# A minibinder against a bacterial DUF1330 domain

A phenylalanine stands on a strand at the binding site of this bacterial DUF1330 domain-containing protein, beside a helical stretch rich in alanine and glycine. An 81-residue minibinder is modelled against both features. Nothing here rests on binding measurements: every structure and effect is a prediction.

Target sequence: MAAYFIAQYTVNNSDLYADYSAGAGPTLAQYGAELVAFDVGAETIEGTPPGPQTVIIKFDSTEKAKTWYNSPEYQAVVHKRLEATEGFSVISQSMNAGG

Starting binder: SAVDLEELIRSYLSAKNADEVRERVREIKREYPPAFAMLMYLVLMRLKKRYPGVDIPILPGLTDDELIEYVVEVVMKVKAQ

Structure prediction before any mutation:
């Protein structure tokens, strides 16, 4: 059953985030991630989002999403994103198991 | 402020030569500096999926300048198909 890594945040340190981007990009390919959305300026419809940058990454399962997040390759750089940003991330399971 | 990945790819594939591709890639670096590297890896991943007959290894550890030249190389390689 497909799963989505969903993050929304403000980027407070552009140079550090750029370092994260360079390190994290290859891990998406390495772990079979499909980037569904990468919006640096998502429009707020209601509520108070923590920031405008919105990322949605699809994986074939929750287990694969967690394998990527906990991988040595991603863990080597994730601290840069956490330090450079304020916001949240979650893993949401798809309602639609693909028929 | 969403980046339209398909529009970027169309722009790169329609360029006349490597120098035009390079300049268009550099425009993204100037416009979206913190996201530049991620955006280029997304371009590479989409090209890899679209052109499965072309060998496009995803190369970690590149500087921004090295990544620019790699994207140019890949774009020119897929255009030759």
């Amino acid at each position: 059953m497909a799963a989505y890594f969903i993050a929304q945040y403000t980027v407070n340190n552009s140079d550090l985030y750029a370092d994260y981007s360079a390190g994290a990009g290859p891990t998406l390919a390495q772990y079979g991630a499909e980037l569904v959305a990468f919006d640096v300026g998502a429009e707020t419809i209601e509520g108070t989002p923590p920031g405008p940058q919105t990322v949605i990454i699809k994986f074939d399962s929750t287990e694969k999403a967690k394998t990527w997040y906990n991988s040595p390759e991603y863990q080597a750089v994730v601290h840069k994103r956490l330090e450079a940003t304020e916001g949240f991330s979650v893993i949401s399971q798809s309602m639609n198991a693909g028929g | 402020s969403a980046v339209d990945l398909e529009e970027l790819i169309r722009s790169y594939l329609s360029a006349k030569n490597a120098d035009e591709v390079r300049e268009r890639v550099r425009e993204i670096k100037r416009e979206y500096p913190p996201a530049f590297a991620m955006l280029m890896y997304l371009v590479l991943m989409r090209l890899k999926k679209r052109y499965p007959g072309v060998d496009i290894p995803i190369l970690p550890g590149l500087t921004d300048d090295e990544l620019i030249e790699y994207v140019v190389e890949v774009v020119m390689k897929v255009k030759a198909q």

The binder's third helix lies across the target, reaching from Ser14 through Gly25 and Pro26 to the strand bearing Leu35 and Phe38. The binder's N-terminus meets target Asp39, and a later loop covers target Pro26. Each trial applies several swaps to the parent, the best design so far. Swapped residues always belong to the binder.

## The third helix and its flanking loops

Trial 1 changes Ala2 to Val, Glu27 to Arg and Met45 to Phe, and comes out behind in the prediction. Val2 still touches target Asp39 but loses the backbone hydrogen bond. Phe45 keeps target Ala29 and trades Leu28 for Gly32, while position 27 makes no lasting contact in either form. Either loss could matter.

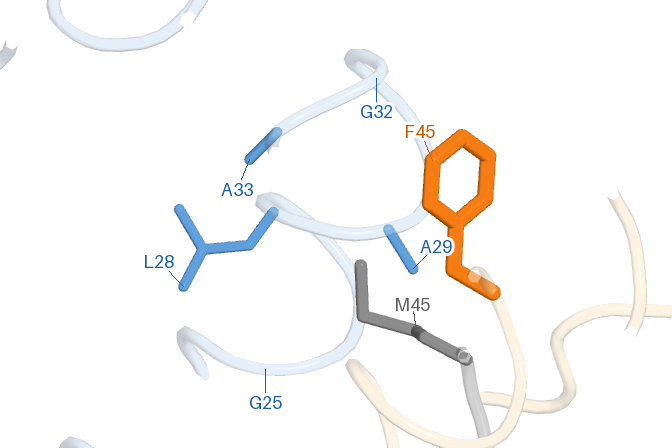
Met45 to Phe near target Leu28, Ala29 and Gly32, with the old side chain gray, the new one orange and target residues blue. Only one of the repeated predictions is pictured each time, with dashes for its possible hydrogen bonds; some don't hold up in repeat predictions, and the text doesn't count them.

Trial 2, with Pro34 to Asn, Met38 to Thr and Ile58 to Leu, is strongly disfavored by the calculation. No reliable binding arrangement emerges. In the parent, Met38 lies against target Ser21, Ala24, Gly25 and Leu28, a largely nonpolar patch that a short, polar threonine may cover poorly.

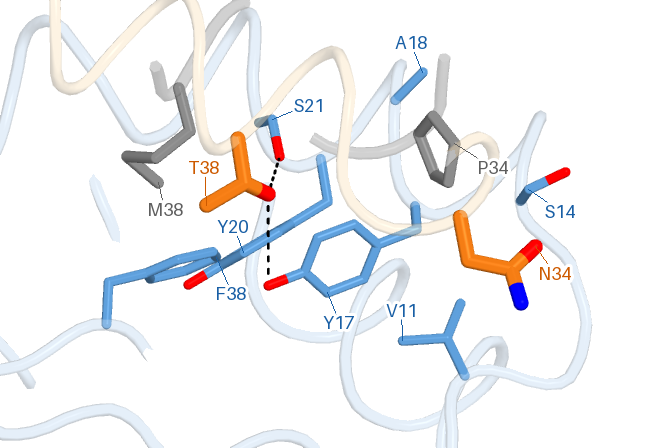
Met38 to Thr and Pro34 to Asn, with target Ser14, Tyr17, Ser21 and Phe38.

In trial 3, Ala2 to Met, Met38 to Asn and Tyr41 to Phe leave the design far behind in the prediction. Its placement is again uncertain. Burying an amide at position 38 could cost hydrogen bonds to water, although the other swaps may contribute.

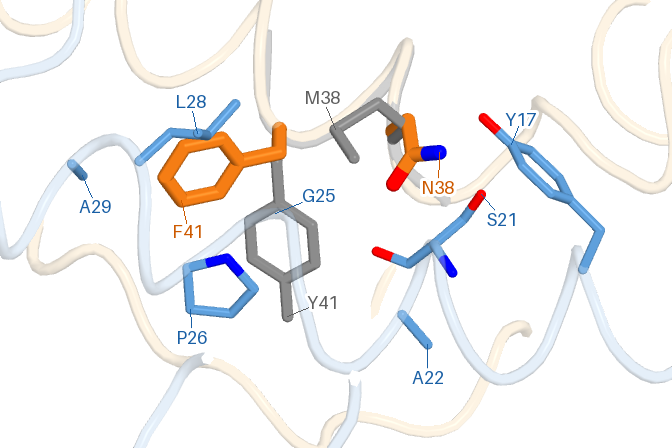
Met38 to Asn and Tyr41 to Phe, laid onto the parent's pose near target Ser21, Gly25, Pro26 and Leu28.

Trial 4 combines Ala2 to Val, Tyr41 to Phe and Leu59 to Lys, and predicted affinity is much lower. Phe41 covers target Gly25 and Pro26 as tyrosine does. Val2 loses the hydrogen bond to target Asp39, Lys59 gives up a marginal contact with target Pro26, and the backbone bond to target Ser21 moves from binder residue 34 to 38. These modest differences do not explain so large a drop.

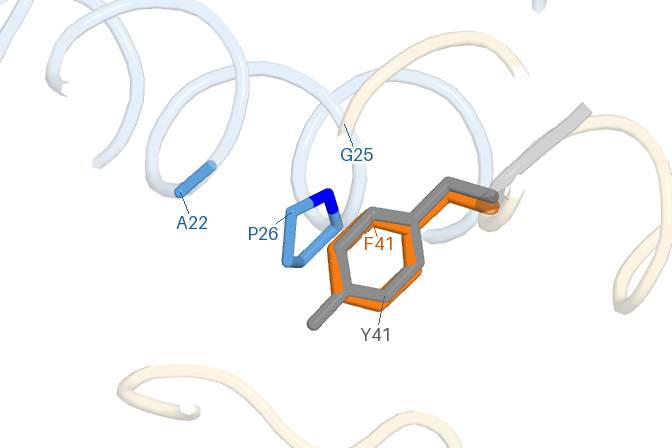
Tyr41 to Phe beside target Ala22, Gly25 and Pro26.

Tyr41 to Arg and Pro60 to His, in trial 5, are predicted to be very damaging. The model cannot place the binder with confidence. Both original residues rest on target Pro26. Glycine and proline offer a good seat for an aromatic ring, which a flexible, charged arginine probably uses less well.

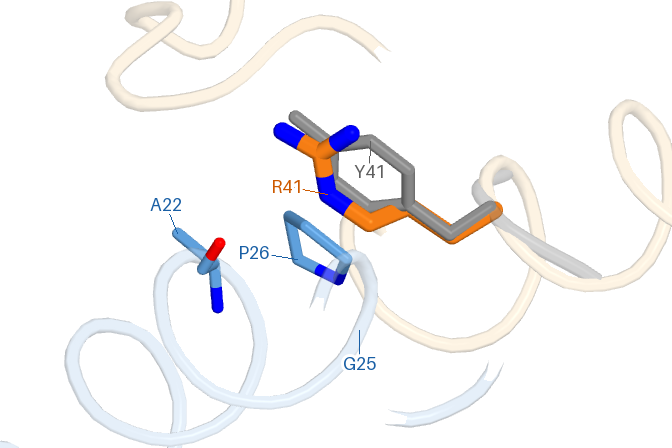
Tyr41 to Arg, laid onto the parent's pose beside target Ala22, Gly25 and Pro26.

## Along the target's helical face

Trial 6 takes Pro34 to Ile and Ala37 to Asn, and falls far behind in the prediction. No dependable complex results. In the parent, Pro34 meets target Ser14 and Tyr17 and bonds through its backbone to Ser21, while Ala37 meets target Ser21 and Ala22. Larger side chains may obstruct this close approach.

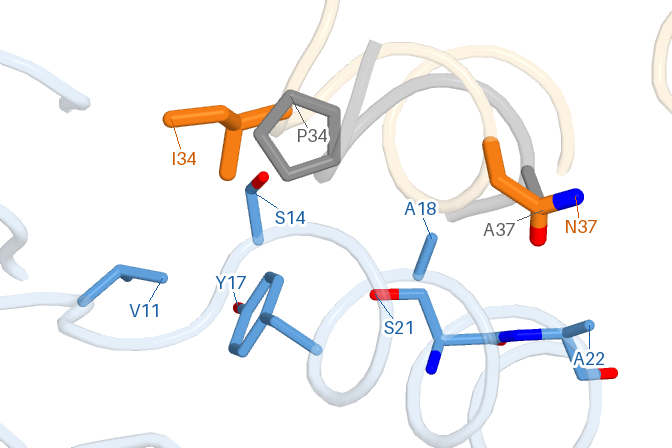
Pro34 to Ile and Ala37 to Asn, with target Ser14, Tyr17, Ser21 and Ala22.

With Ser1 to His, Ala2 to Arg and Met38 to His, trial 7 is heavily disfavored by the calculation. The binding mode is unresolved. Histidine puts another polar group on the patch around target Leu28, but the altered N-terminus beside target Asp39 could share the blame.

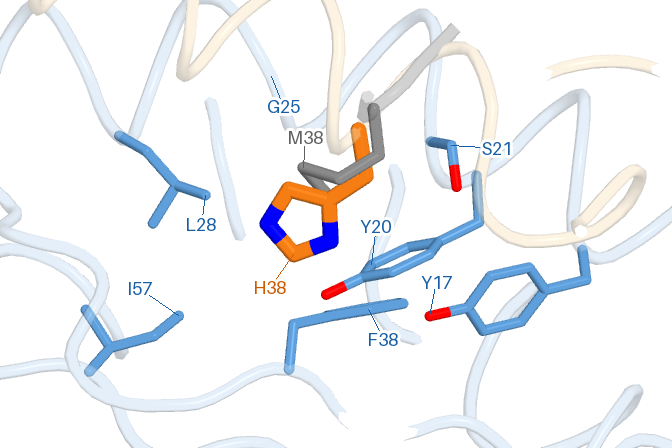
Met38 to His among target Tyr17, Tyr20, Ser21, Leu28 and Phe38.

Trial 8 introduces Pro34 to Ala, Leu39 to Ile and Arg46 to Tyr, and comes out ahead in the prediction, becoming the parent. Ala34 retains proline's contacts, Ile39 stays against target Phe38, and neither residue at 46 holds a steady contact. The contacts do not account for the gain, but show that alanine can do proline's job here.

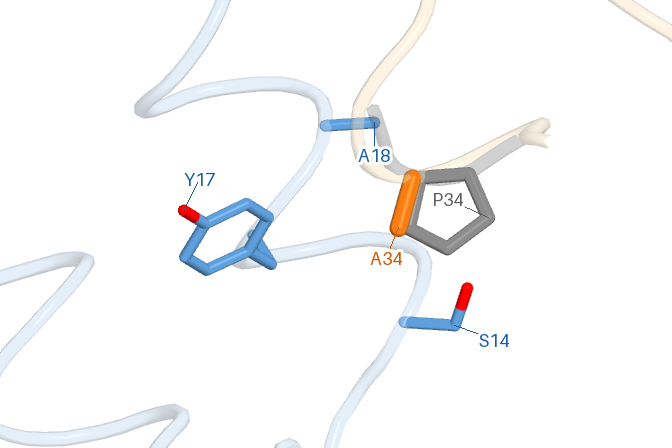
Pro34 to Ala beside target Ser14, Tyr17 and Ala18.

## Where the target's helix meets its strand

In trial 9, Val3 to Leu, Leu42 to Ala and Met45 to Tyr are favored by the calculation, and all are carried forward. Leu3 preserves the backbone hydrogen bond with target Phe38, and Ala42 still touches target Leu35, though binder Met38 loses target Gly25. Tyr45 keeps target Leu28 and Ala29 and extends over Gly32 and Ala33. That wider coverage may help, perhaps with room made by Ala42. A ring alone seems no guarantee, given the phenylalanine of trial 1.

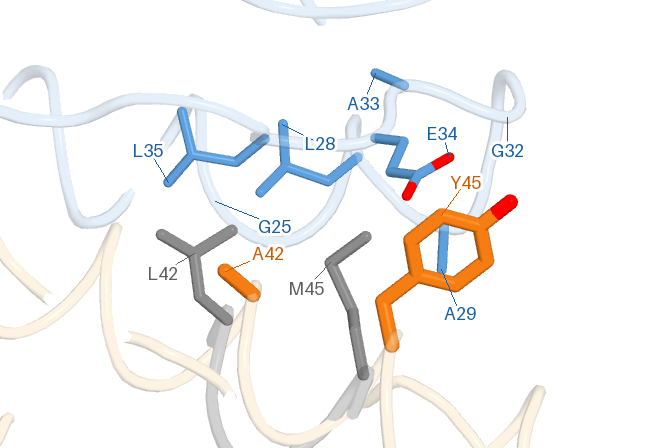
Met45 to Tyr and Leu42 to Ala, with target Leu28, Ala29, Gly32, Ala33 and Leu35.

## The center and margins of the helical contact

Trial 10 pairs Tyr41 to Asp with Pro60 to Thr, and predicted affinity is far lower. The binder finds no convincing position. Both rings that cover target Pro26 are gone, and aspartate brings a charge that the glycine and proline surface is unlikely to satisfy.

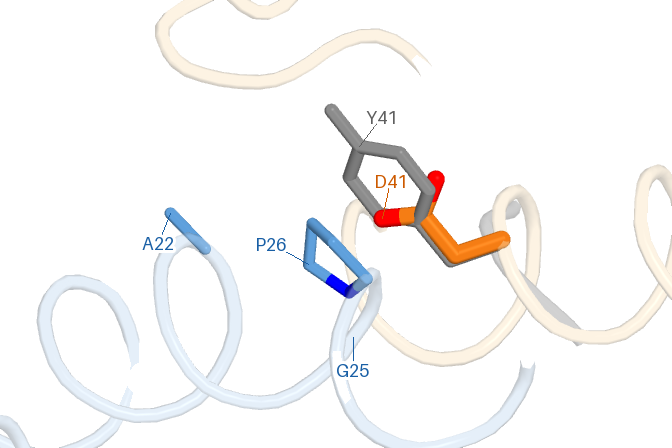
Tyr41 to Asp beside target Ala22, Gly25 and Pro26.

Ala34 to Met, Met38 to Trp and Tyr45 to Met put trial 11 far behind in the prediction. Met34 adds target Val11, and Trp38 hydrogen-bonds to target Tyr17 and reaches Leu35, Phe38 and Ile57. However, Met45 surrenders target Gly32 and Ala33, binder Ala2 loses target Asp39, and binder Leu3 loses its backbone bond to target Phe38. The added bulk may shift the binder at the expense of its other contacts.

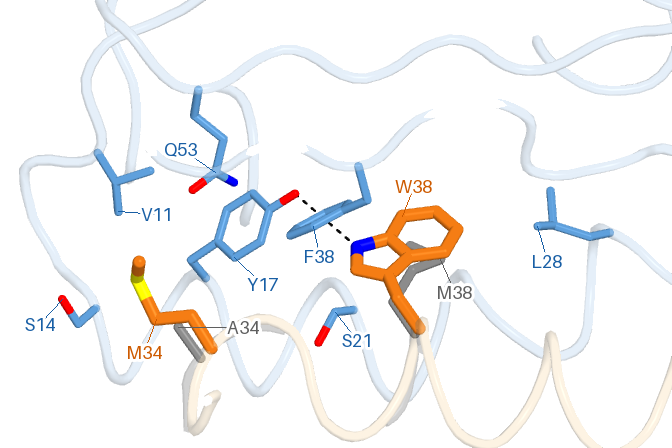
Met38 to Trp and Ala34 to Met, with target Val11, Tyr17, Leu28 and Phe38.

Trial 12 makes the swaps Ser1 to Val, Ala34 to Ile and Pro60 to Phe, which together are predicted to be very damaging. Val1 gains a backbone bond to target Asp39, and Phe60 adds target Gln30 and Glu73. Ile34 cedes the bond with target Ser21 to binder Met38, and Ala2 and Leu3 suffer the same losses as in trial 11. Crowding at position 34 is again plausible.

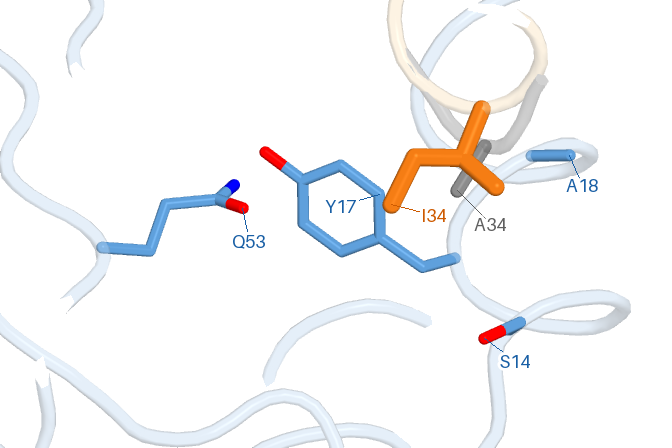
Ala34 to Ile near target Ser14, Tyr17 and Ala18.

For trial 13, Ala37 to Asn and Tyr41 to Ser, predicted affinity is lower. Asn37 keeps target Ser21 and Ala22, but Ser41 touches only target Gly25 and leaves Pro26. The bond to target Ser21 again passes from binder residue 34 to 38. New contacts from binder Tyr45 to target Glu34 and binder Ile58 to target Gln30 apparently do not compensate.

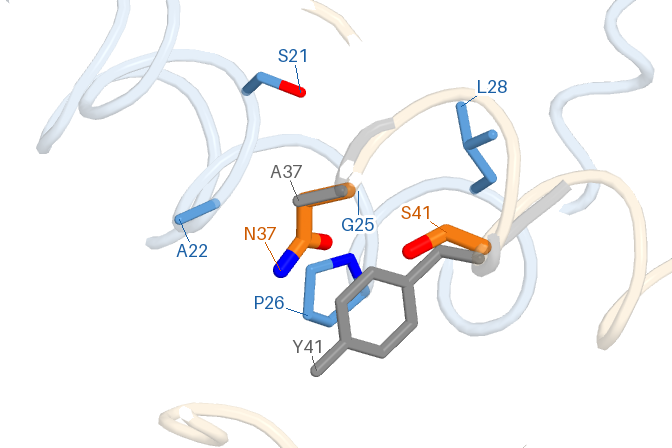
Tyr41 to Ser and Ala37 to Asn, with target Ser21, Ala22, Gly25 and Pro26.

## The strand and the neighboring helix contacts

Trial 14 changes Met38 to Leu and Tyr46 to Arg, is predicted to be advantageous, and supplies the new parent. Leu38 keeps target Ser21, Ala24 and Leu28 while releasing Tyr20. Where tyrosine had no stable partner, Arg46 forms a salt bridge with target Glu34 and a hydrogen bond to the backbone of target Leu35. The starting design's Arg46 made neither, so these bonds probably depend on the surrounding swaps. Leucine's share of the gain cannot be separated.

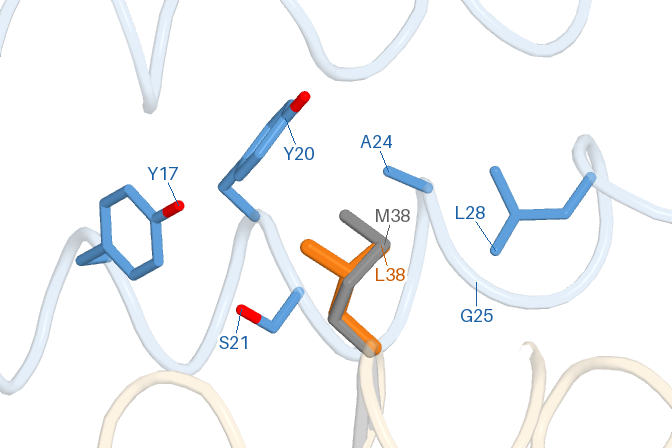
Met38 to Leu among target Tyr20, Ser21, Ala24 and Leu28.

Trial 15, comprising Ser1 to Leu, Ala37 to Leu and Pro60 to Arg, is disfavored by the calculation. Leu1 keeps the backbone bond with target Val40 and adds nonpolar contact there, but loses serine's hydrogen bond to target Asp39. Leu37 finds no new partners, and Arg60 keeps target Pro26 while bonding to Gln30. The lost bond or crowding at 37 may outweigh the additions.

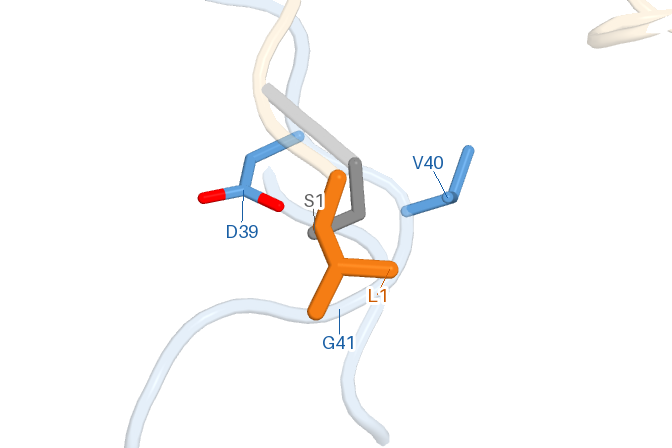
Ser1 to Leu beside target Asp39, Val40 and Gly41.

In trial 16, Ala34 to Pro, Ala42 to Ile and Tyr45 to Asn come out far behind in the prediction. Pro34 matches alanine's contacts, and Ile42 adds target Leu28. Asn45 keeps target Ala29 and bonds to the Ala33 backbone but abandons Leu28, Gly32 and Glu34. Binder Leu5 and Arg46 lose their links to target Leu35, and binder Lys49 its salt bridge with target Glu34, suggesting that the swaps at 42 and 45 loosen the grip on this strand.

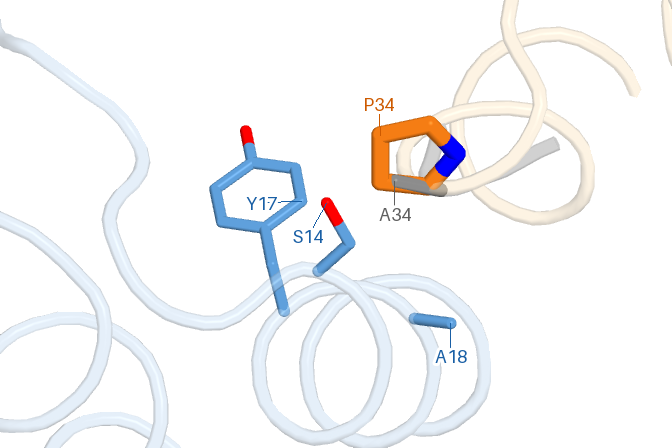
Ala34 to Pro near target Ser14, Tyr17 and Ala18.

## What the target asks of a binder

The best design comes from trial 14, has a confidently modelled interface, and is far ahead of the start in the prediction. Its net swaps are Val3 to Leu, Pro34 to Ala, Met38 to Leu, Leu39 to Ile, Leu42 to Ala and Met45 to Tyr.

Final binder: SALDLEELIRSYLSAKNADEVRERVREIKREYPAAFALIMYAVLYRLKKRYPGVDIPILPGLTDDELIEYVVEVVMKVKAQ

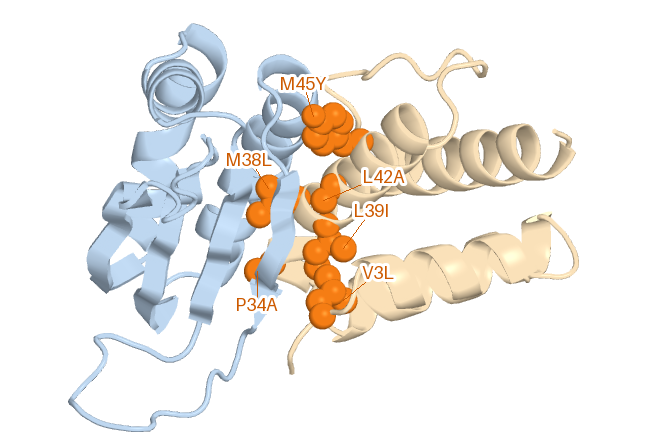
The final complex, with the target pale blue, the binder pale orange and side chains that differ from the start as orange spheres.

Because swaps always come in groups, each preference is an inference. Along the binder's third helix, the predictions favor small residues at 34 and 37 against the target's helical face, and a medium, nonpolar side chain at 38 near target Ala24 and Leu28. They favor Tyr41 over target Gly25 and Pro26, supported by binder Ile58 and Pro60, and Tyr45 across the turn beyond target Leu28.

At the strand, the favored design sets Ala35 and Ile39 against target Phe38, Ala42 against target Leu35, and the positive Arg46 and Lys49 beside target Glu34. Its N-terminus hydrogen-bonds to target Phe38, Asp39 and Val40. The predictions argue against bulk at 34 or 37, polar or oversized residues at 38, replacing Tyr41 or Pro60, and extra contacts gained at the cost of the strand's hydrogen bonds.